Mutations in a minibinder against a Wenyingzhuangia intein N-terminal splicing region

The surface covered by this binder combined a helical stretch of the target with neighbouring strands and loops, and mixed aromatic and aliphatic side chains with prolines, lysines and an arginine. The target was the intein N-terminal splicing region from Wenyingzhuangia, possibly just one domain of it, and the binder was a 68-residue miniprotein.

Target sequence: MTFYTKKTISLFFIIFSITFCFAQKKIERPTNTIVQSFIKKLPNNLKNLNLKDLRESKDSLNIRVWRLTKILTINCNNSVSSKYIKVDPKNPTVQPTPLYTDLNAKILLDSLVKNRILELKDDNYRVRGPEAYVIIIEIATKNNYRVVSFCSPNKDRSEDNKSVLNIIDIIDKTIKKEEEKLDH

Starting binder: MTEEELDALVRMYVFMFAIDEVRVFDDGDGQRDFLMKFENEQAYGVLRARRRDDGEYDPSFEIYRDDR

Nothing was measured in the lab: all structures and binding effects here were computed. Each mutant was compared with the parent sequence, meaning the best design up to that point.

1. The variant with tryptophan in place of Phe15 was predicted to bind less tightly than the parent sequence. In the binder's first helix, Phe15 lay against target Asn45, Leu49, Pro92 and Thr93, while its backbone hydrogen-bonded to Lys41 and Asn45. The mutant could not be placed reliably on the target, so a poor fit of the larger ring was only a guess. The mutation was dropped.

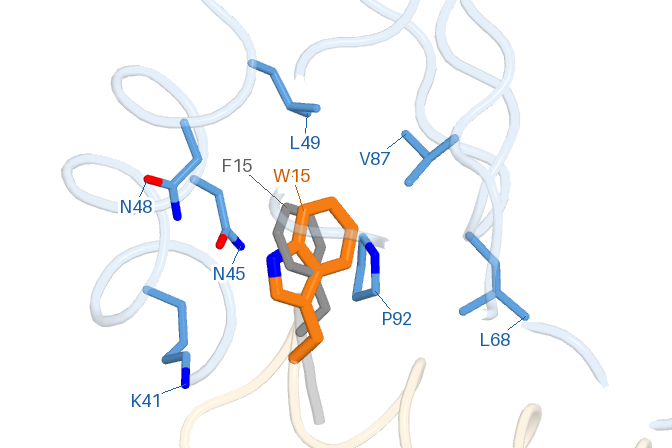
Tryptophan in place of Phe15 near target Lys41, Asn45, Leu49 and Pro92, with the old side chain gray, the new one orange and target residues blue. Each close-up shows one of several predicted models, with close polar atoms joined by dashes; the text counts only contacts that most of the models share.

2. Introduced into the same helix, threonine in place of Ala8 was a predicted improvement for binding. Both residues rested on target Pro89. Elsewhere, binder Phe15 gained contacts with target Trp66, Leu68 and Thr69, while binder Glu4 and Ala18 stopped packing against target Lys90 and Lys41, respectively. The slightly larger side chain may have shifted the helix enough to seat Phe15 better. This became the parent sequence.

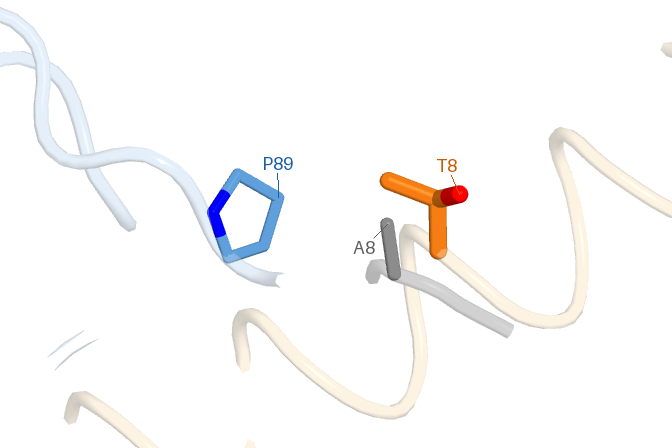
Threonine in place of Ala8, beside target Pro89.

3. With leucine in place of Phe15 and serine in place of Ala43, the mutant was modelled as a far worse binder than the parent sequence. No dependable complex emerged. Binder Phe15 had been nestled among target Asn45, Leu49, Trp66, Leu68, Thr69, Val87 and Pro92, and Ala43, on the third strand, had touched target Thr33. Leucine might have underfilled the pocket, but the serine could also have contributed. Neither was kept.

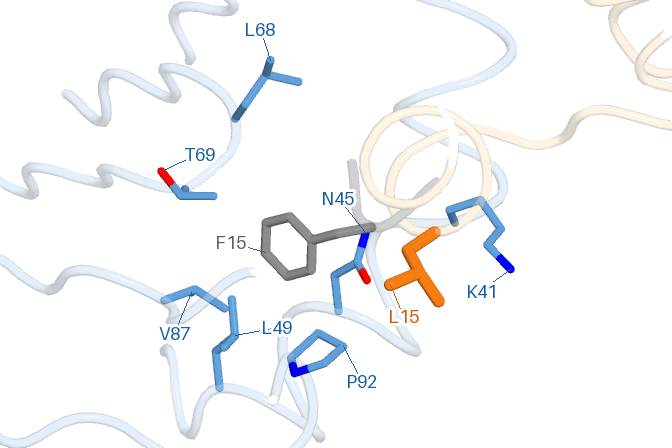
Leucine in place of Phe15, with target Asn45, Leu49, Leu68, Val87 and Pro92.

4. The binder with leucine in place of both Asp58 and Glu62 roughly matched the parent sequence in predicted binding. Both positions were on the fourth strand, and 58 made no lasting target contact either way. Glu62 had formed a salt bridge with target Arg128, whereas leucine only grazed Val127 and Gly129. Binder Ser60 picked up target Pro130. The salt bridge seemed dispensable here, as exposed ion pairs often are, but the parent sequence stayed.

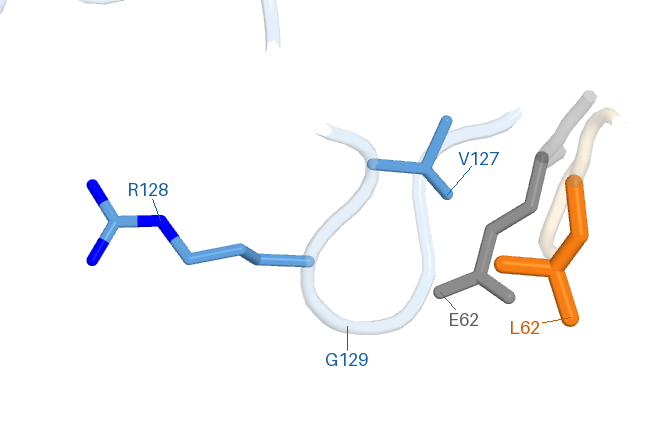
Leucine in place of Glu62, beside target Val127, Arg128 and Gly129.

5. The variant with tryptophan in place of both Met12 and Val14 was predicted to bind far less tightly, and gave no trustworthy binding arrangement. In the binder helix, Met12 had fitted against target Leu68, Thr69 and Pro89, while Val14 had offered a backbone hydrogen bond to Lys41. Swapping a flexible methionine for a rigid double ring may have crowded the interface, though either mutation could have been responsible. Both were discarded.

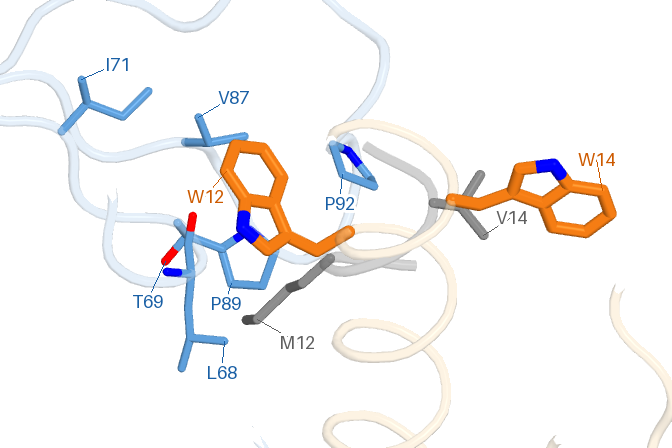
Tryptophan in place of Met12 and Val14, with target Leu68, Thr69, Val87 and Pro89.

6. Introduced together, isoleucine in place of Thr8 and leucine in place of Phe15 were a large predicted setback. The modelled complex was too uncertain to show what became of the binder's contact with target Pro89 or its hold on the Phe15 pocket. Sharing Leu15 with mutant 3 made the loss of the aromatic ring the likelier cause, although that mutation was never tested alone. Neither was retained.

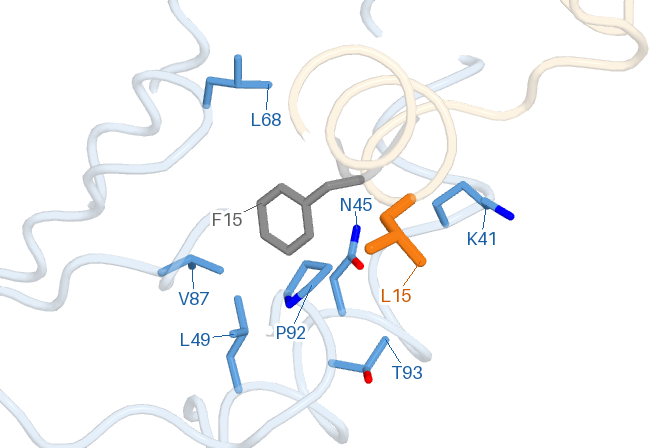
Leucine in place of Phe15, with target Lys41, Asn45, Leu49, Leu68 and Pro92.

7. With leucine in place of Met16 and methionine in place of Ile63, the mutant was computed to be about as good a binder as the parent sequence. At the end of the binder helix, Leu16 kept contact with target Phe38, Trp66 and Leu68 but lost Ile136. On the fourth strand, Met63 still met target Ile34. Binder Arg11 gained target Lys90, and binder Phe61 lost target Val134. These hydrophobic exchanges appeared tolerable but were not carried forward.

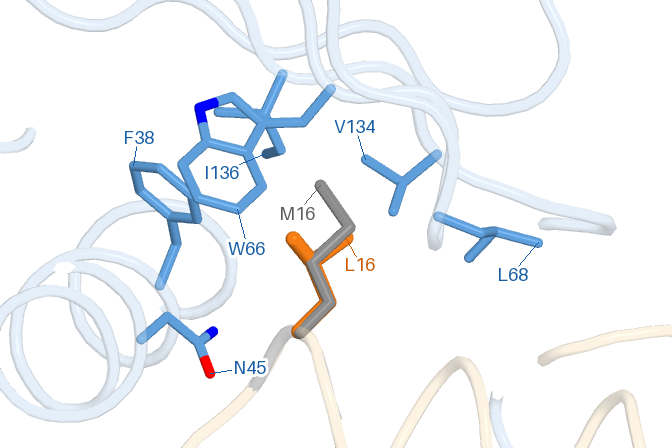
Leucine in place of Met16, with target Phe38, Trp66, Leu68 and Ile136.

8. The binder with tryptophan in place of Thr8 and isoleucine in place of Tyr13 badly underperformed the parent sequence in the prediction, and its position on the target was unresolved. Thr8 had sat on target Pro89, and Tyr13 on Leu68 and Val134. Too much bulk at 8 or the loss of a flat ring at 13 could each have disturbed the helix's fit. Both mutations were left behind.

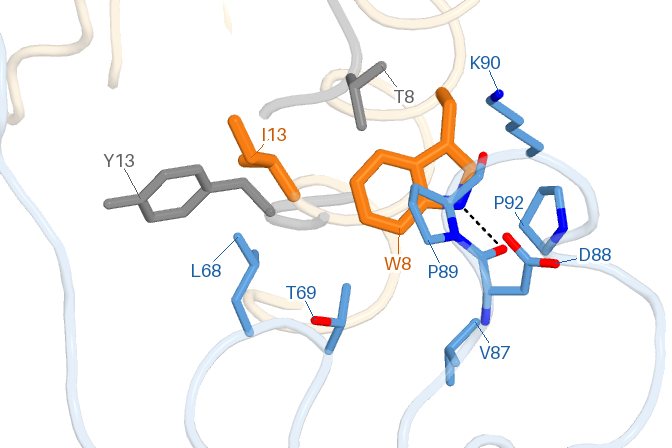
Tryptophan in place of Thr8 and isoleucine in place of Tyr13, with target Leu68, Val87, Pro89 and Lys90.

9. The variant with tryptophan in place of Phe15, now alongside Thr8, was predicted to bind less tightly than the parent sequence. This time the complex was interpretable. Trp15 kept the backbone hydrogen bonds and most pocket contacts but lost target Leu68. New contacts from binder Ala18 to target Ser37 and Lys41, and from binder Arg65 to the target's Asn124 backbone, did not compensate. Together with mutant 1, this suggested a pocket better shaped for phenylalanine, which stayed.

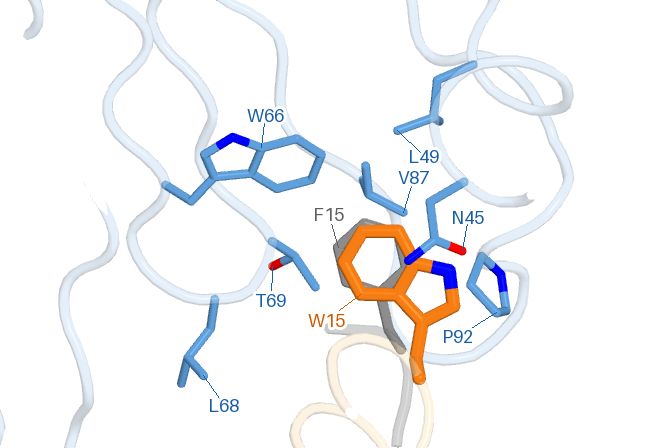
Tryptophan in place of Phe15, with target Leu49, Trp66, Leu68, Val87 and Pro92.

10. Introduced as a pair, phenylalanine in place of Tyr13 and valine in place of Ile63 improved predicted binding. Phe13 kept target Leu68 and Val134, Val63 kept target Ile34, and binder Pro59 gained target Ala132. Removing a hydroxyl beside nonpolar residues could have made burial easier, and valine generally suits a strand. The contacts changed too little to credit either mutation alone, and both entered the parent sequence.

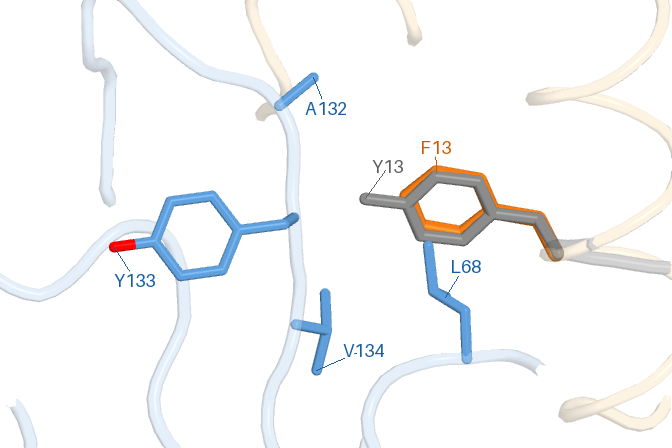
Phenylalanine in place of Tyr13, with target Leu68, Ala132, Tyr133 and Val134.

11. With glutamate in place of Arg11 and tyrosine in place of Pro59, the mutant was modelled as a far worse binder, with no convincing placement on the target. Binder Arg11 had leaned on target Pro89, and Pro59, on the fourth strand, on target Ala132. One mutation shortened a side chain and reversed its charge, while the other replaced a compact, backbone-restraining residue with a bulky one. Their effects could not be separated, and both were dropped.

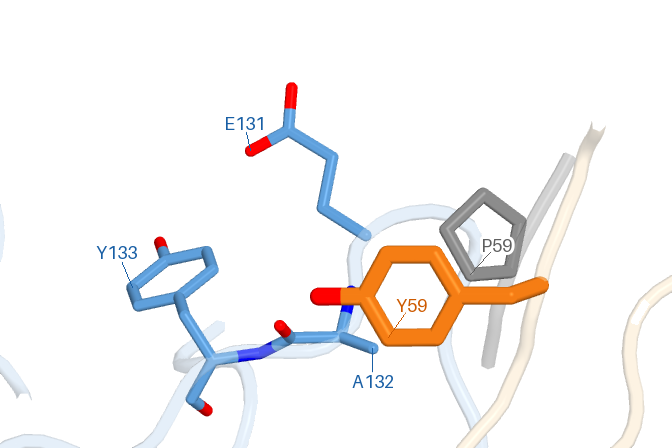
Tyrosine in place of Pro59, laid onto the earlier design's pose beside target Glu131, Ala132 and Tyr133.

12. The binder with leucine in place of Met16 and glycine in place of Asn40 was predicted to outbind the parent sequence. Leu16 preserved methionine's contacts with target Phe38, Trp66, Leu68 and Ile136, while binder loop position 40 only brushed target Lys40 before and after. The contacts did not explain the gain. Glycine may have eased the loop's geometry, or leucine may have fitted better here than in mutant 7, where it missed Ile136. Both were carried forward.

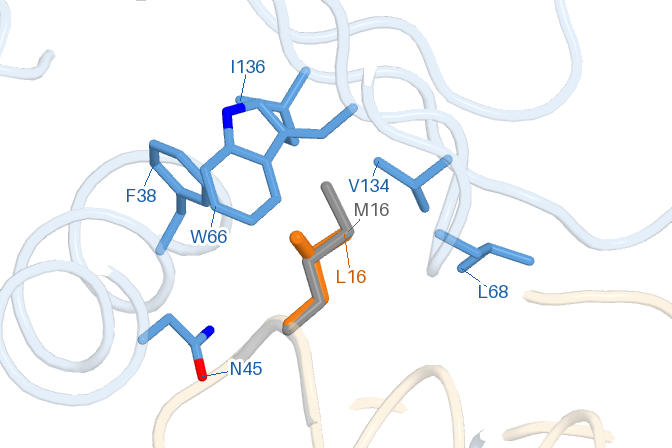
Leucine in place of Met16, with target Phe38, Trp66, Leu68, Val134 and Ile136.

13. The variant with arginine in place of Leu9 and lysine in place of Arg65 was predicted to bind about as tightly as the parent sequence. Arg9 reached from the helix to pack against target Leu68 and Ala132, which leucine had only skimmed. On the fourth strand, Lys65 lost arginine's hydrogen bond to target Thr33. Binder Met12 and Glu41 gained target Val87 and Thr33, respectively, but Phe13 lost target Leu68 and Val134, and Phe15 lost Trp66. Gains and losses apparently cancelled, and the parent sequence stood.

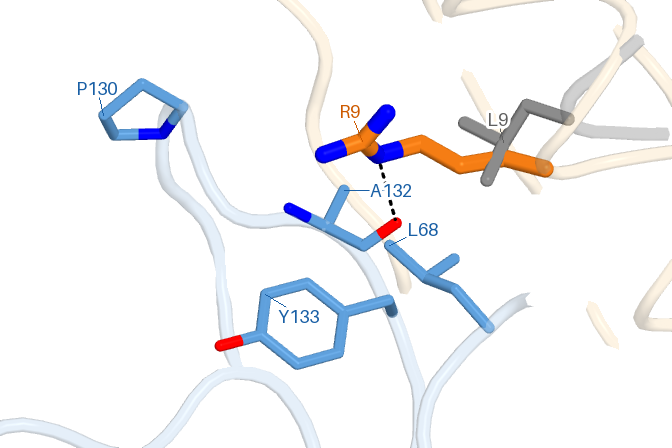
Arginine in place of Leu9, with target Leu68, Pro130, Ala132 and Tyr133.

14. Introduced together, histidine in place of Phe15 and glycine in place of Ser60 were a severe setback for predicted binding and left the complex uncertain. Histidine offered a smaller, more polar ring to a largely nonpolar pocket. Glycine removed the binder side chain that had touched target Arg128 and might also have loosened the fourth strand. The result fitted a preference for Phe15 without isolating it, and neither mutation was kept.

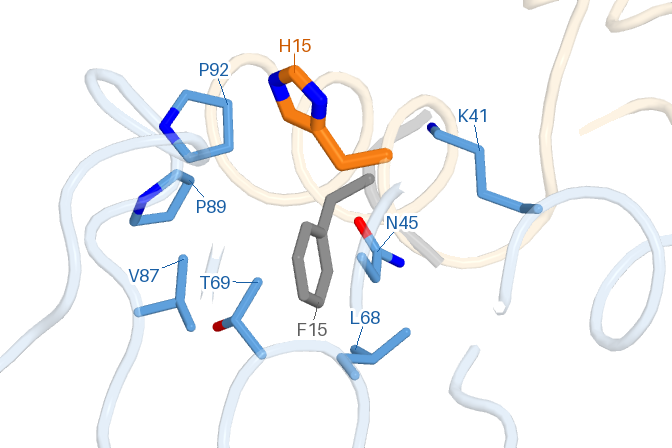
Histidine in place of Phe15, laid onto the earlier design's pose with target Asn45, Leu68, Val87 and Pro92.

15. With asparagine in place of Glu39 and aspartate in place of Glu41, the mutant was computed to be a worse binder than the parent sequence. In this binder loop, Asn39 still packed on target Lys40 and added a hydrogen bond, but gave up the complementary negative charge. Asp41 lost a faint contact with target Gln36. Binder Phe38, Val63 and Arg65 all lost target Thr33, while binder Ala43 gained it and Phe15 gained target Ile71. Weaker charge attraction or the rearrangement around Thr33 may have outweighed the gains. Both glutamates stayed.

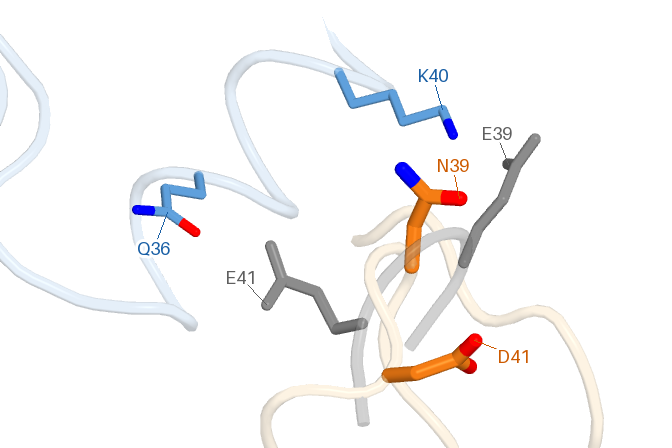
Asparagine in place of Glu39 and aspartate in place of Glu41, near target Gln36 and Lys40.

16. The binder with alanine in place of Leu16 and glutamine in place of Glu41 fell far below the parent sequence in predicted binding, and no reliable complex was obtained. Leu16 had filled the space among target Phe38, Trp66, Leu68 and Ile136, whereas binder Glu41 had hardly reached target Gln36. A cavity left by alanine was the more plausible cause, although the lost charge could not be excluded. Both were discarded.

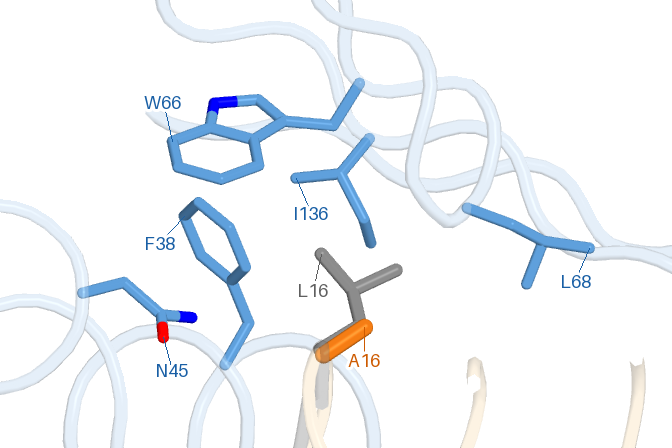
Alanine in place of Leu16, laid onto the earlier design's pose with target Phe38, Trp66, Leu68 and Ile136.

17. The variant with methionine in place of Val14 was predicted to bind about as tightly as the parent sequence. This helix position kept its hydrogen bond to target Lys41, made through the binder's backbone, which probably explained why the side chain mattered little. Binder Phe15 gained target Ile71, while binder Phe17, Phe61 and Val63 lost links to target Lys41, Cys151 and Thr33, respectively. Valine was retained.

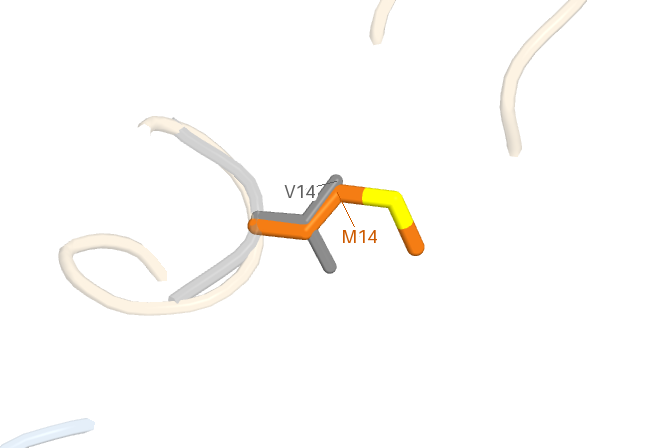
Methionine in place of Val14, with no target residue close enough to be drawn.

The best design overall was mutant 12, predicted to bind far better than the starting sequence and with a confidently modelled interface. It carried Thr8, Phe13, Leu16, Gly40 and Val63.

Final binder: MTEEELDTLVRMFVFLFAIDEVRVFDDGDGQRDFLMKFEGEQAYGVLRARRRDDGEYDPSFEVYRDDR

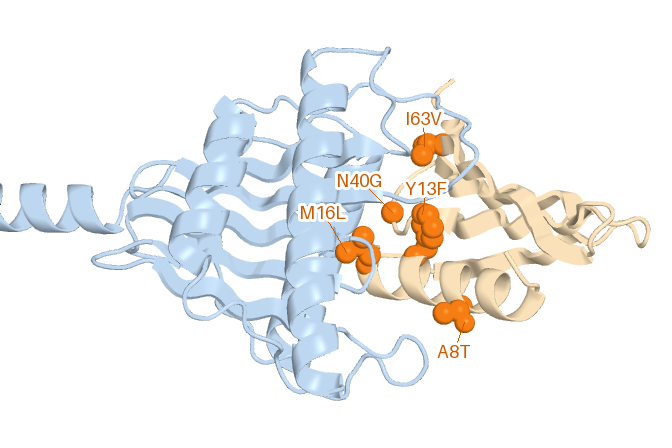
The final complex, with the target pale blue, the binder pale orange and side chains that differ from the start as orange spheres.

What the predictions favored for this target was a closely fitted hydrophobic run in and just after the binder's first helix. Phe15 suited the pocket around target Leu49, Trp66, Leu68, Val87 and Pro92, and leucine or methionine at 16 suited the patch around target Phe38 and Ile136. Met12 and Phe13 covered target Leu68, and a modest threonine at 8 sat well on target Pro89. Binder Phe17 and Phe61, never varied, covered target Ile34 and Val134, with Val63 also on Ile34. Backbone hydrogen bonds from binder positions 14, 15, 17 and 18 tied this region to target Ser37, Lys41 and Asn45.

Around that core, the predictions favored keeping the glutamates of the binder's 39–41 loop, with glycine between them, and allowed some freedom at 9, 14, 58, 62 and 65. The clearest thing to avoid was tryptophan at 15. Leucine or histidine at 15, alanine at 16, tryptophan at 8 or 12, and glutamate at 11 with tyrosine at 59 also looked risky, though all were judged only in double mutants.